# Designing a minibinder for a PqqD family peptide chaperone

How does a small protein hold a surface that is part exposed strand, part oily patch and part charged rim? The strand offers backbone hydrogen bonds, the nonpolar groups need covering, and polar groups need partners wherever they lose water. Such a site lies on our target, an HPr-rel-A system PqqD family peptide chaperone from Nitrosomonas sp.

Target sequence: MVEGFYPTQAHYSSFVEECWKTLNYGSLIIEEWDGEFTVFQPDAGKTHYLNEMSVQILIYIENNAPAALSTADICDYLVKKFQLQTDTAFPKQINKTLRRFDELGLVKQIS

Starting binder, 88 residues: MEKITIKEFAKLLKKVFGEDDDNPFILLTIDKDKIEDYIEISKKVSSKNKEEFFKALKKLIEAKEKGASKEEQQELLNEIRDILKKNQ

A model of the two together, with the target as the first chain:
């Protein structure tokens, strides 16, 4: 059976199970500061200092609503958008970032 | 008029908080409730320098809550940097 064969995603195949949606994106106040960003969550009283790539993760997930995106989908997008040279650590770092966003109430893991 | 950048500001605050930087994508997260706790701790240990710093940081968070302009926020960022420089 070849149903699990995914040649276009071989680089990130182990990260197709964890899927994400944004939380309360419309309430966030996102401000750019010379290529860096602040994101204020009014209801949580939290201010996050994020780089551009981090903000683009949030935007990309939101733009695909109502569909959830996997960590692999997000990695593929970032690699293409920012023309990244990556190694095996990159998808782990993106997944770690997404887990941190979940802890902060910016995204939710939908599995 | 020298302006501190957001990147420089976040790095400066990470040193103050001693935070683990496992995530290069999230430079810093500031929680208003924790700032209020830090103000009280600073009072208990009689650290005026830390108390002044955390009060200024609280002012910045409150300014964001009220929709303050970037110019107003920049003034607060510069003030916090100056408090930290004074104490070094």
């Amino acid at each position: 059976m070849v149903e699990g064969f995914y040649p276009t995603q071989a680089h990130y195949s182990s990260f197709v199970e964890e899927c994400w949606k944004t939380l309360n994106y419309g309430s966030l106040i996102i401000e750019e500061w010379d290529g860096e960003f602040t994101v204020f969550q009014p209801d949580a009283g939290k201010t996050h200092y994020l780089n551009e790539m981090s903000v683009q993760i949030l935007i990309y997930i939101e733009n695909n609503a109502p569909a959830a995106l996997s960590t692999a989908d997000i990695c593929d997008y970032l690699v293409k958008k920012f023309q990244l040279q990556t190694d095996t650590a990159f998808p782990k770092q993106i997944n770690k970032t997404l887990r941190r966003f979940d802890e902060l109430g910016l995204v939710k893991q939908i599995s | 008029m020298e302006k501190i950048t957001i990147k420089e500001f976040a790095k400066l605050l990470k040193k103050v908080f001693g935070e683990d930087d496992d995530n290069p994508f999230i430079l810093l997260t500031i929680d208003k409730d924790k700032i209020e706790d830090y103000i009280e701790i600073s009072k208990k240990v009689s650290s005026k320098n830390k108390e002044e710093f955390f009060k200024a940081l609280k002012k910045l968070i409150e300014a964001k809550e009220k929709g303050a302009s970037k110019e107003e926020q920049q003034e607060l960022l510069n003030e916090i940097r100056d408090i930290l420089k004074k104490n070094q």

All structures and outcomes here come from computed predictions, with no affinity measured. Each design mutates the incumbent, the best binder so far, and is compared with it.

## The binder's loop and helices 3 and 4

Design 1 is N23D/K64I. Binder Asn23, in the loop before the strand, hydrogen-bonds to target Thr97. Binder Lys64, in helix 3, forms a salt bridge with target Glu31, hydrogen-bonds to Thr38 and lies against Thr47. If this variant were made, would it lose grip on the target?

Result: No, its predicted grip tightens greatly, and it becomes the incumbent. Asp23 hydrogen-bonds to target Gln93, while Ile64 keeps only the Thr47 contact. Binder Phe25, Ile26 and Ile61 gain contacts, though Ile6 and Ala10 lose some. Isoleucine may suit the threonine's methyl group, and aspartate the nearby target Lys96, but neither mutation can be credited alone.

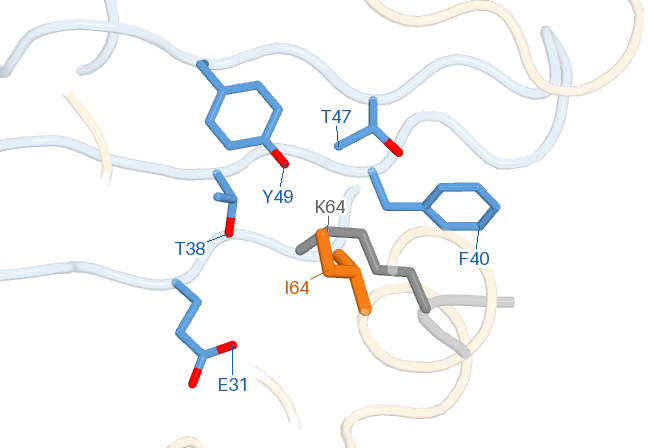
K64I near target Glu31, Thr38, Phe40, Thr47 and Tyr49, with the old side chain gray, the new one orange and target residues blue. Each close-up shows one of several predicted models, with close polar atoms joined by dashes; the description keeps to bonds found in a majority of the models.

Design 2 is E62D. Binder Glu62, in helix 3, has no stable contact with the target. Is it true that shortening it would leave binding unaffected?

Result: No, predicted binding rises, and E62D joins the incumbent. Asp62 makes no lasting contact either, so the contacts do not explain the gain.

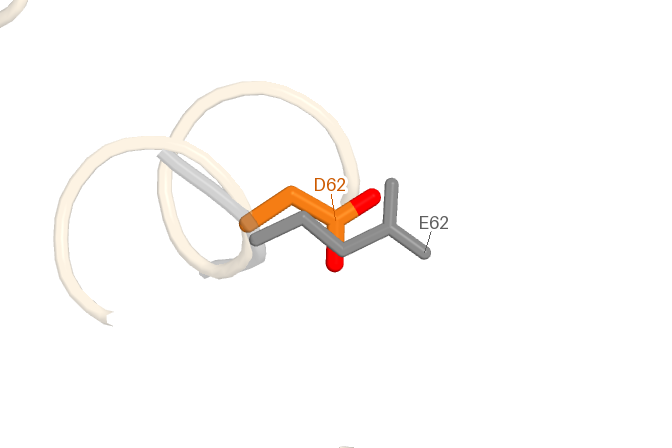
E62D, with no target residue near enough to draw.

Design 3 is Q73N. Binder Gln73, in helix 4, hydrogen-bonds to target Glu31 and rests against Trp33. Would this be a step backward?

Result: Yes, predicted binding worsens sharply, and Gln73 stays. Asn73 holds neither partner, binder Lys70 stops lying against those same residues, and binder Leu27 leaves target Leu50. The amide is unchanged but sits one carbon closer to the backbone, so reach is the likely problem.

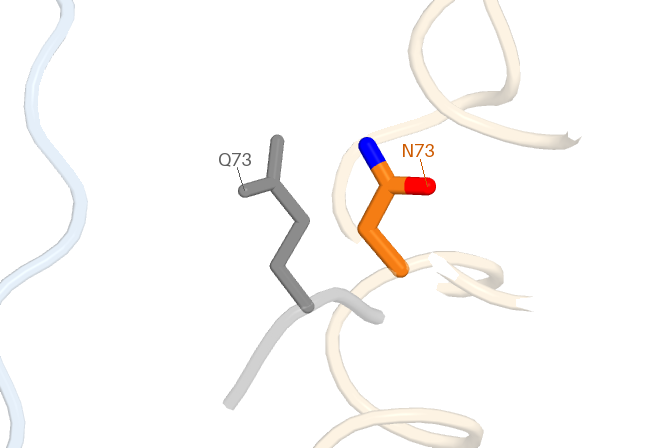
Q73N, with the old binder laid onto the new pose and no target residue near enough to draw.

## Around the rim of the site

Design 4 is D23E. In the incumbent, the loop's Asp23 only grazes target Gln93 and Lys96. Does a longer acid improve binding, or is it a liability?

Result: It is a predicted liability, and Asp23 stays. Glu23 brushes those residues and target Thr97, while binder Phe25 loses its side-chain contact with target Asn51 and binder Ile26 leaves Thr97. With the charge unchanged, the extra length may be unsettling the loop.

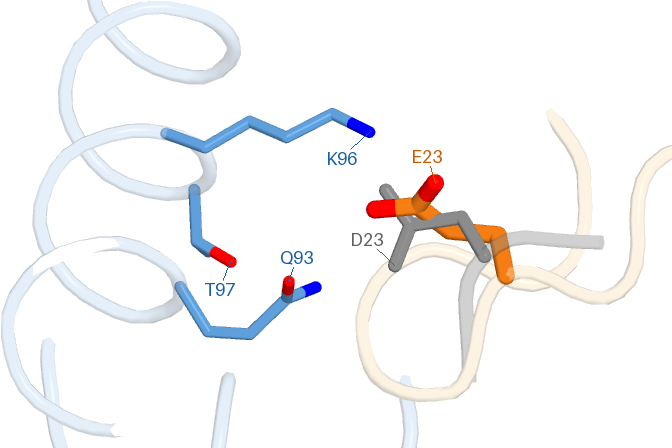
D23E beside target Gln93, Lys96 and Thr97.

Design 5 is K7Q. Binder Lys7, in helix 1, lies against target Glu36 and forms a salt bridge with it. Would this variant lose its grip?

Result: Yes, its modelled grip loosens greatly, so Lys7 is kept. Gln7 reaches Glu36 through a hydrogen bond involving backbone, but a neutral amide cannot replace the charge pairing, which probably accounts for the loss.

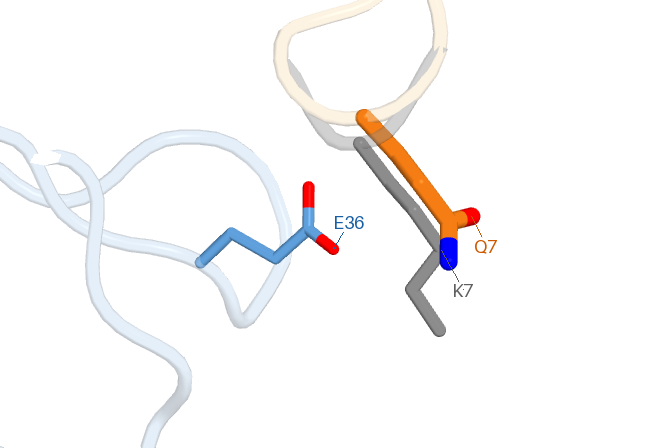
K7Q beside target Glu36.

Design 6 is D23F, which puts an aromatic ring where the binder's aspartate skims target Gln93 and Lys96. Would binding be unaffected?

Result: No, predicted binding drops steeply, and the incumbent stands. Phe23 settles against target Lys96 and Arg100, but binder Ile26 again leaves target Thr97, and binder Lys7 loses its packing against target Glu36. Both larger replacements disturb Ile26, suggesting that a compact residue suits this loop.

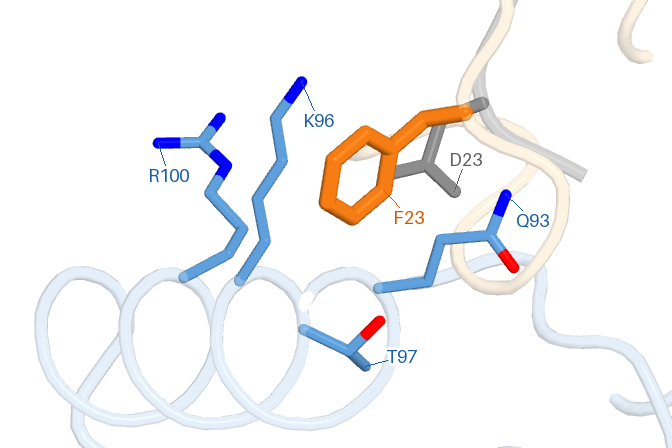
D23F among target Gln93, Lys96, Thr97 and Arg100.

Design 7 is I61N. Binder Ile61, in helix 3, makes a nonpolar contact with target Thr47. Would a polar residue here be a step backward?

Result: No, it is a predicted step forward, and I61N enters the incumbent. Asn61 hydrogen-bonds to Thr47. Binder Lys32, Ile64 and Gln74 also gain contacts, with target Gly45, Thr38 and Trp33 respectively. Threonine carries a hydroxyl as well as a methyl, so it plausibly benefits from a polar partner alongside Ile64.

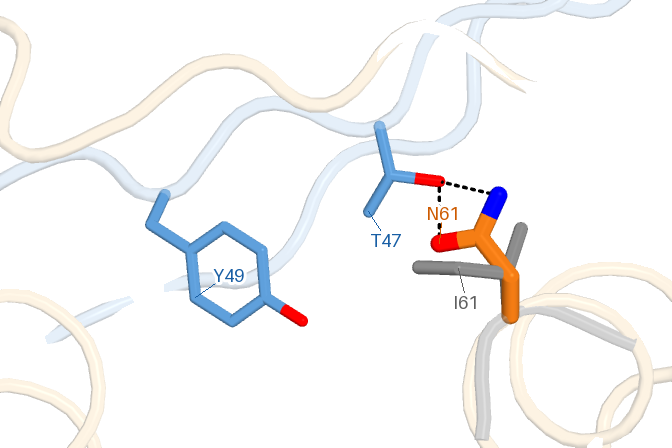
I61N near target Thr47 and Tyr49.

## Helix 1 and the paired strands

Design 8 is K7Y/F9I, both in helix 1. Binder Lys7 rests against target Glu36, and binder Phe9 against target Tyr49. Does the pair improve binding, or is it a liability?

Result: It is a severe predicted liability and is dropped. The binder has no reliable placement, so new contacts cannot be read. Losing the positive charge and losing the ring at position 9 could each contribute.

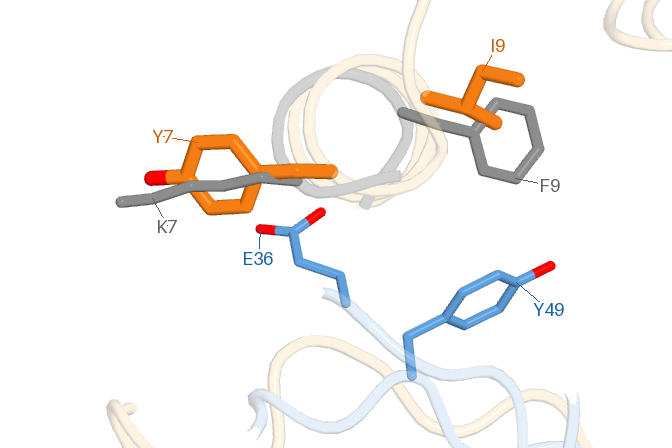
K7Y/F9I with target Glu36 and Tyr49.

Design 9 is L28I. Leu28, in the binder's strand, pairs its backbone with target Tyr49 and also packs against that residue. Would swapping it for its isomer loosen the grip?

Result: Yes, the predicted grip loosens greatly, and Leu28 stays. Ile28 keeps the backbone pairing but loses the packing, and the binder shifts. New contacts appear, including a salt bridge from binder Asp23 to target Lys96, but binder Phe25 loses its hydrogen bonds to target Asn51 and Ser54. Leucine's shape, branching farther from the backbone, seems to matter beyond its hydrophobicity.

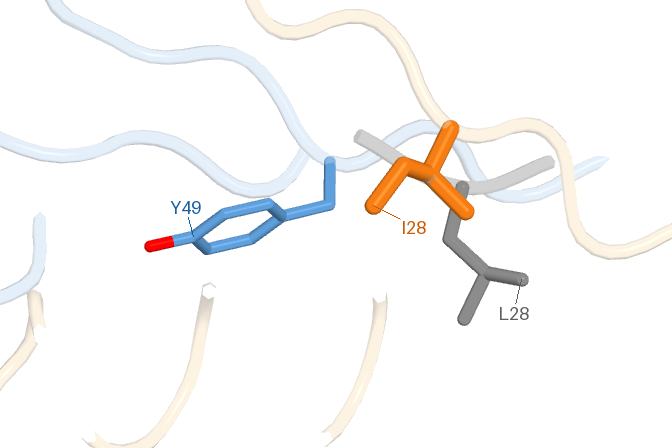
L28I beside target Tyr49.

Design 10 is D31E. Binder Asp31, at the strand's end, forms a salt bridge with target Lys46. Is it true that this mutation would leave binding unaffected?

Result: Yes, predicted binding is essentially unaffected, and the incumbent keeps Asp31. Glu31 lies against Lys46 without the salt bridge. Perhaps a nearby negative charge is enough for this flexible lysine.

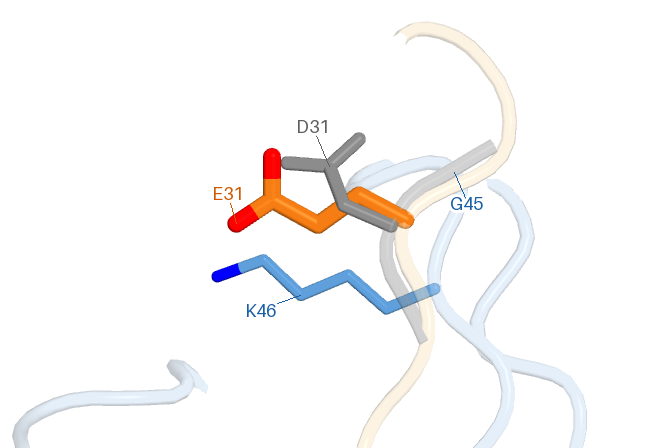
D31E near target Gly45 and Lys46.

## The flanks of the strand

Design 11 is D21Q/Q73S. Binder Asp21, in the loop, lightly touches target Lys96, and binder Gln73 rests against target Trp33. Would this be a step backward?

Result: Yes, predicted binding worsens, and neither mutation is kept. Both new residues lack stable contacts, and the binder shifts. Binder Lys7 gains a salt bridge to target Glu36, but binder Phe9 and Leu27 leave target Tyr49 and Leu50 respectively. This fits a need for reach at position 73, though D21Q may share the blame.

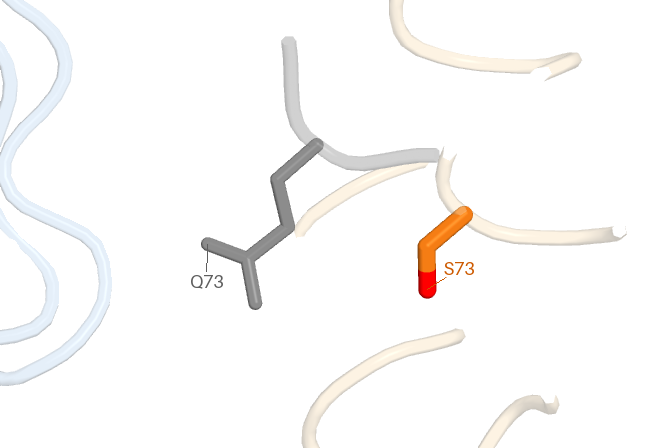
Q73S, with the old binder laid onto the new pose and no target residue near enough to draw.

Design 12 is P24L. The backbone of binder Pro24, in the loop, hydrogen-bonds to target Asn51. Does leucine improve binding, or is it a liability?

Result: It is a major predicted liability, so Pro24 stays. The hydrogen bond survives, and binder Asp23 gains one to target Thr97. However, binder Phe25 loses packing against target Asn51 and Gln93, and binder Ile26 leaves Thr97. Proline's rigid ring probably shapes the loop that presents these hydrophobic neighbors.

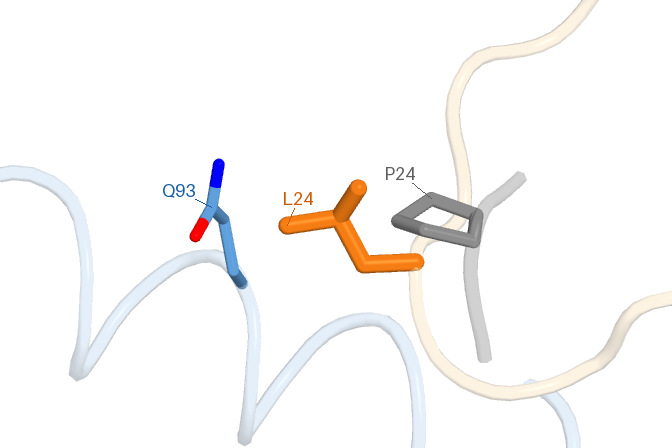
P24L near target Gln93.

Design 13 is F9M/K32R. Binder Phe9 lies against target Tyr49. Binder Lys32, opening helix 2, touches target Gly45 and shares a backbone hydrogen bond with it. Would this variant lose grip?

Result: Yes, its predicted grip loosens greatly, and the incumbent stands. Arg32 preserves the Gly45 contacts, but Met9 only grazes Tyr49, and new contacts from binder Ile6, Lys7 and Ala10 do not compensate. The missing aromatic ring is a plausible cause, although the two effects are not separated.

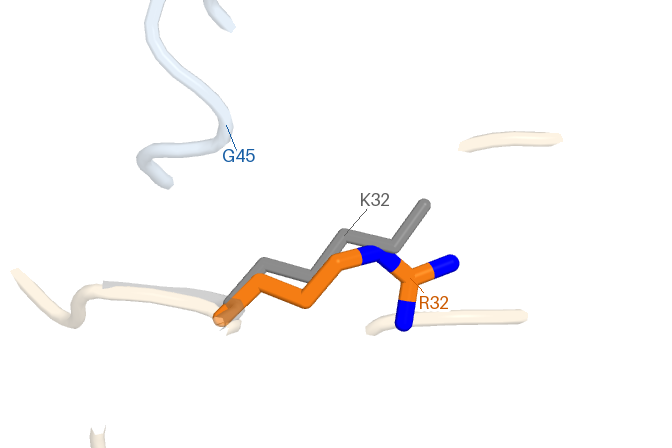
K32R beside target Gly45.

Design 14 is K32R/E65S. Binder Lys32 holds target Gly45 as before, and binder Glu65, in helix 3, lies against target Phe40. Would binding be unaffected?

Result: No, predicted binding drops, and both mutations are discarded. Arg32 again retains its contacts, while Ser65 has no stable partner and the binder shifts much as in design 11. Serine may be too short to cover Phe40, but arginine appears in two weaker designs and cannot be cleared.

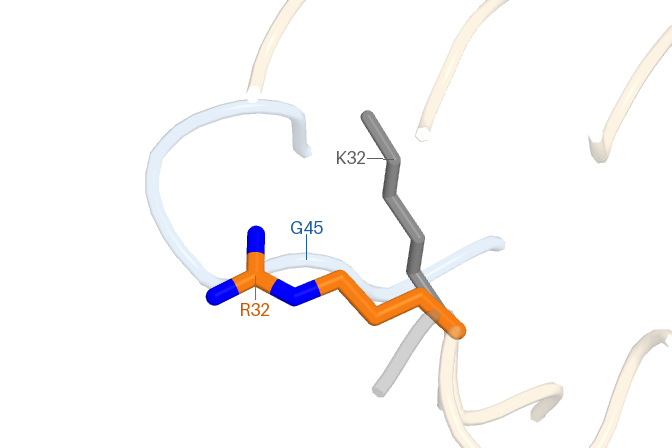
K32R from the K32R/E65S design, beside target Gly45.

## The face around target Tyr49

Design 15 is I6A/L28G. Binder Ile6, in helix 1, touches target Trp33, Glu36 and Tyr49, while binder Leu28 meets Tyr49 with both backbone and side chain. Would trimming them be a step backward?

Result: Yes, predicted binding worsens drastically, and the incumbent is unchanged. No dependable pose emerges. Both mutations remove nonpolar cover from Tyr49, and glycine may also loosen the strand, so either could be responsible.

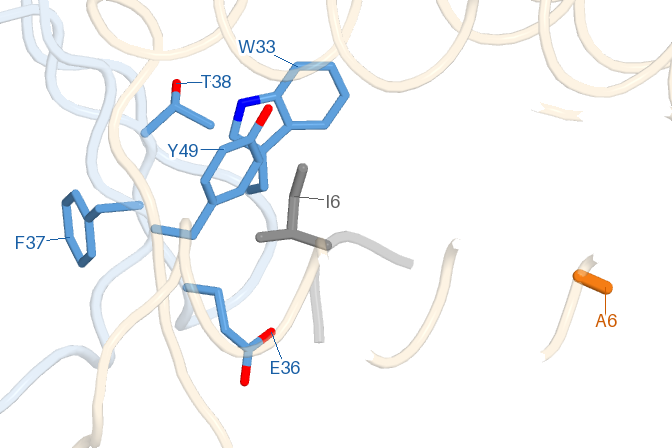
I6A with target Trp33, Glu36, Phe37, Thr38 and Tyr49, the variant laid onto the earlier design's pose.

Design 16 is L27R/L28H. Both binder leucines pair their backbones with target Tyr49 and press against it, and Leu27 also touches target Leu50. Do polar side chains here improve binding, or are they a liability?

Result: They are a severe predicted liability, and the leucines stay. The binder cannot be placed with confidence. Burying polar groups against this hydrophobic patch is probably costly, though the share of each mutation is unknown.

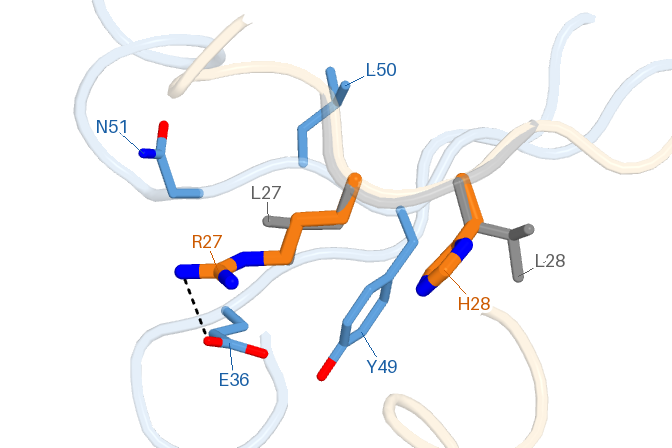
L27R/L28H near target Glu36, Tyr49, Leu50 and Asn51.

## What this target wants

The best binder is design 7, carrying N23D/I61N/E62D/K64I. It is predicted to bind far better than the start, with a confidently modelled interface.

Final sequence: MEKITIKEFAKLLKKVFGEDDDDPFILLTIDKDKIEDYIEISKKVSSKNKEEFFKALKKLNDAIEKGASKEEQQELLNEIRDILKKNQ

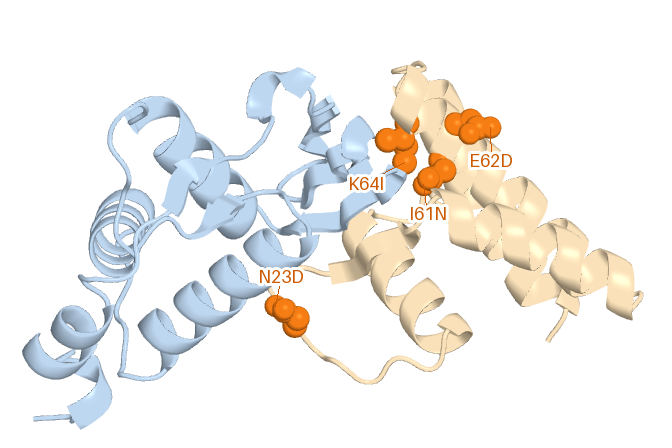
The final complex, with the target pale blue, the binder pale orange and side chains that differ from the start as orange spheres.

The predictions favor a binder whose backbone, from Phe25 to Lys32, pairs with target Asn51, Tyr49, Thr47 and Gly45. Target Tyr49 is best covered by the hydrophobic binder residues Ile6, Phe9, Leu27 and Leu28, with leucine preferred even to isoleucine at 28. Binder Phe25 and Ile26, never mutated here, sit against the target's helices and appear to benefit from a compact Asp23 and a rigid Pro24.

Around this core, the predictions favor a positive Lys7 for target Glu36, a polar Asn61 beside a nonpolar Ile64 for target Thr47, and glutamine's reach at binder position 73 for target Trp33. Either acid serves at binder position 31, while the preference for Asp62 remains unexplained.

They disfavor enlarging binder position 23, replacing Pro24, neutralizing Lys7, shortening Gln73, and making the residues around target Tyr49 small or polar. A new contact at a mutated position is worth little if its neighbors lose theirs.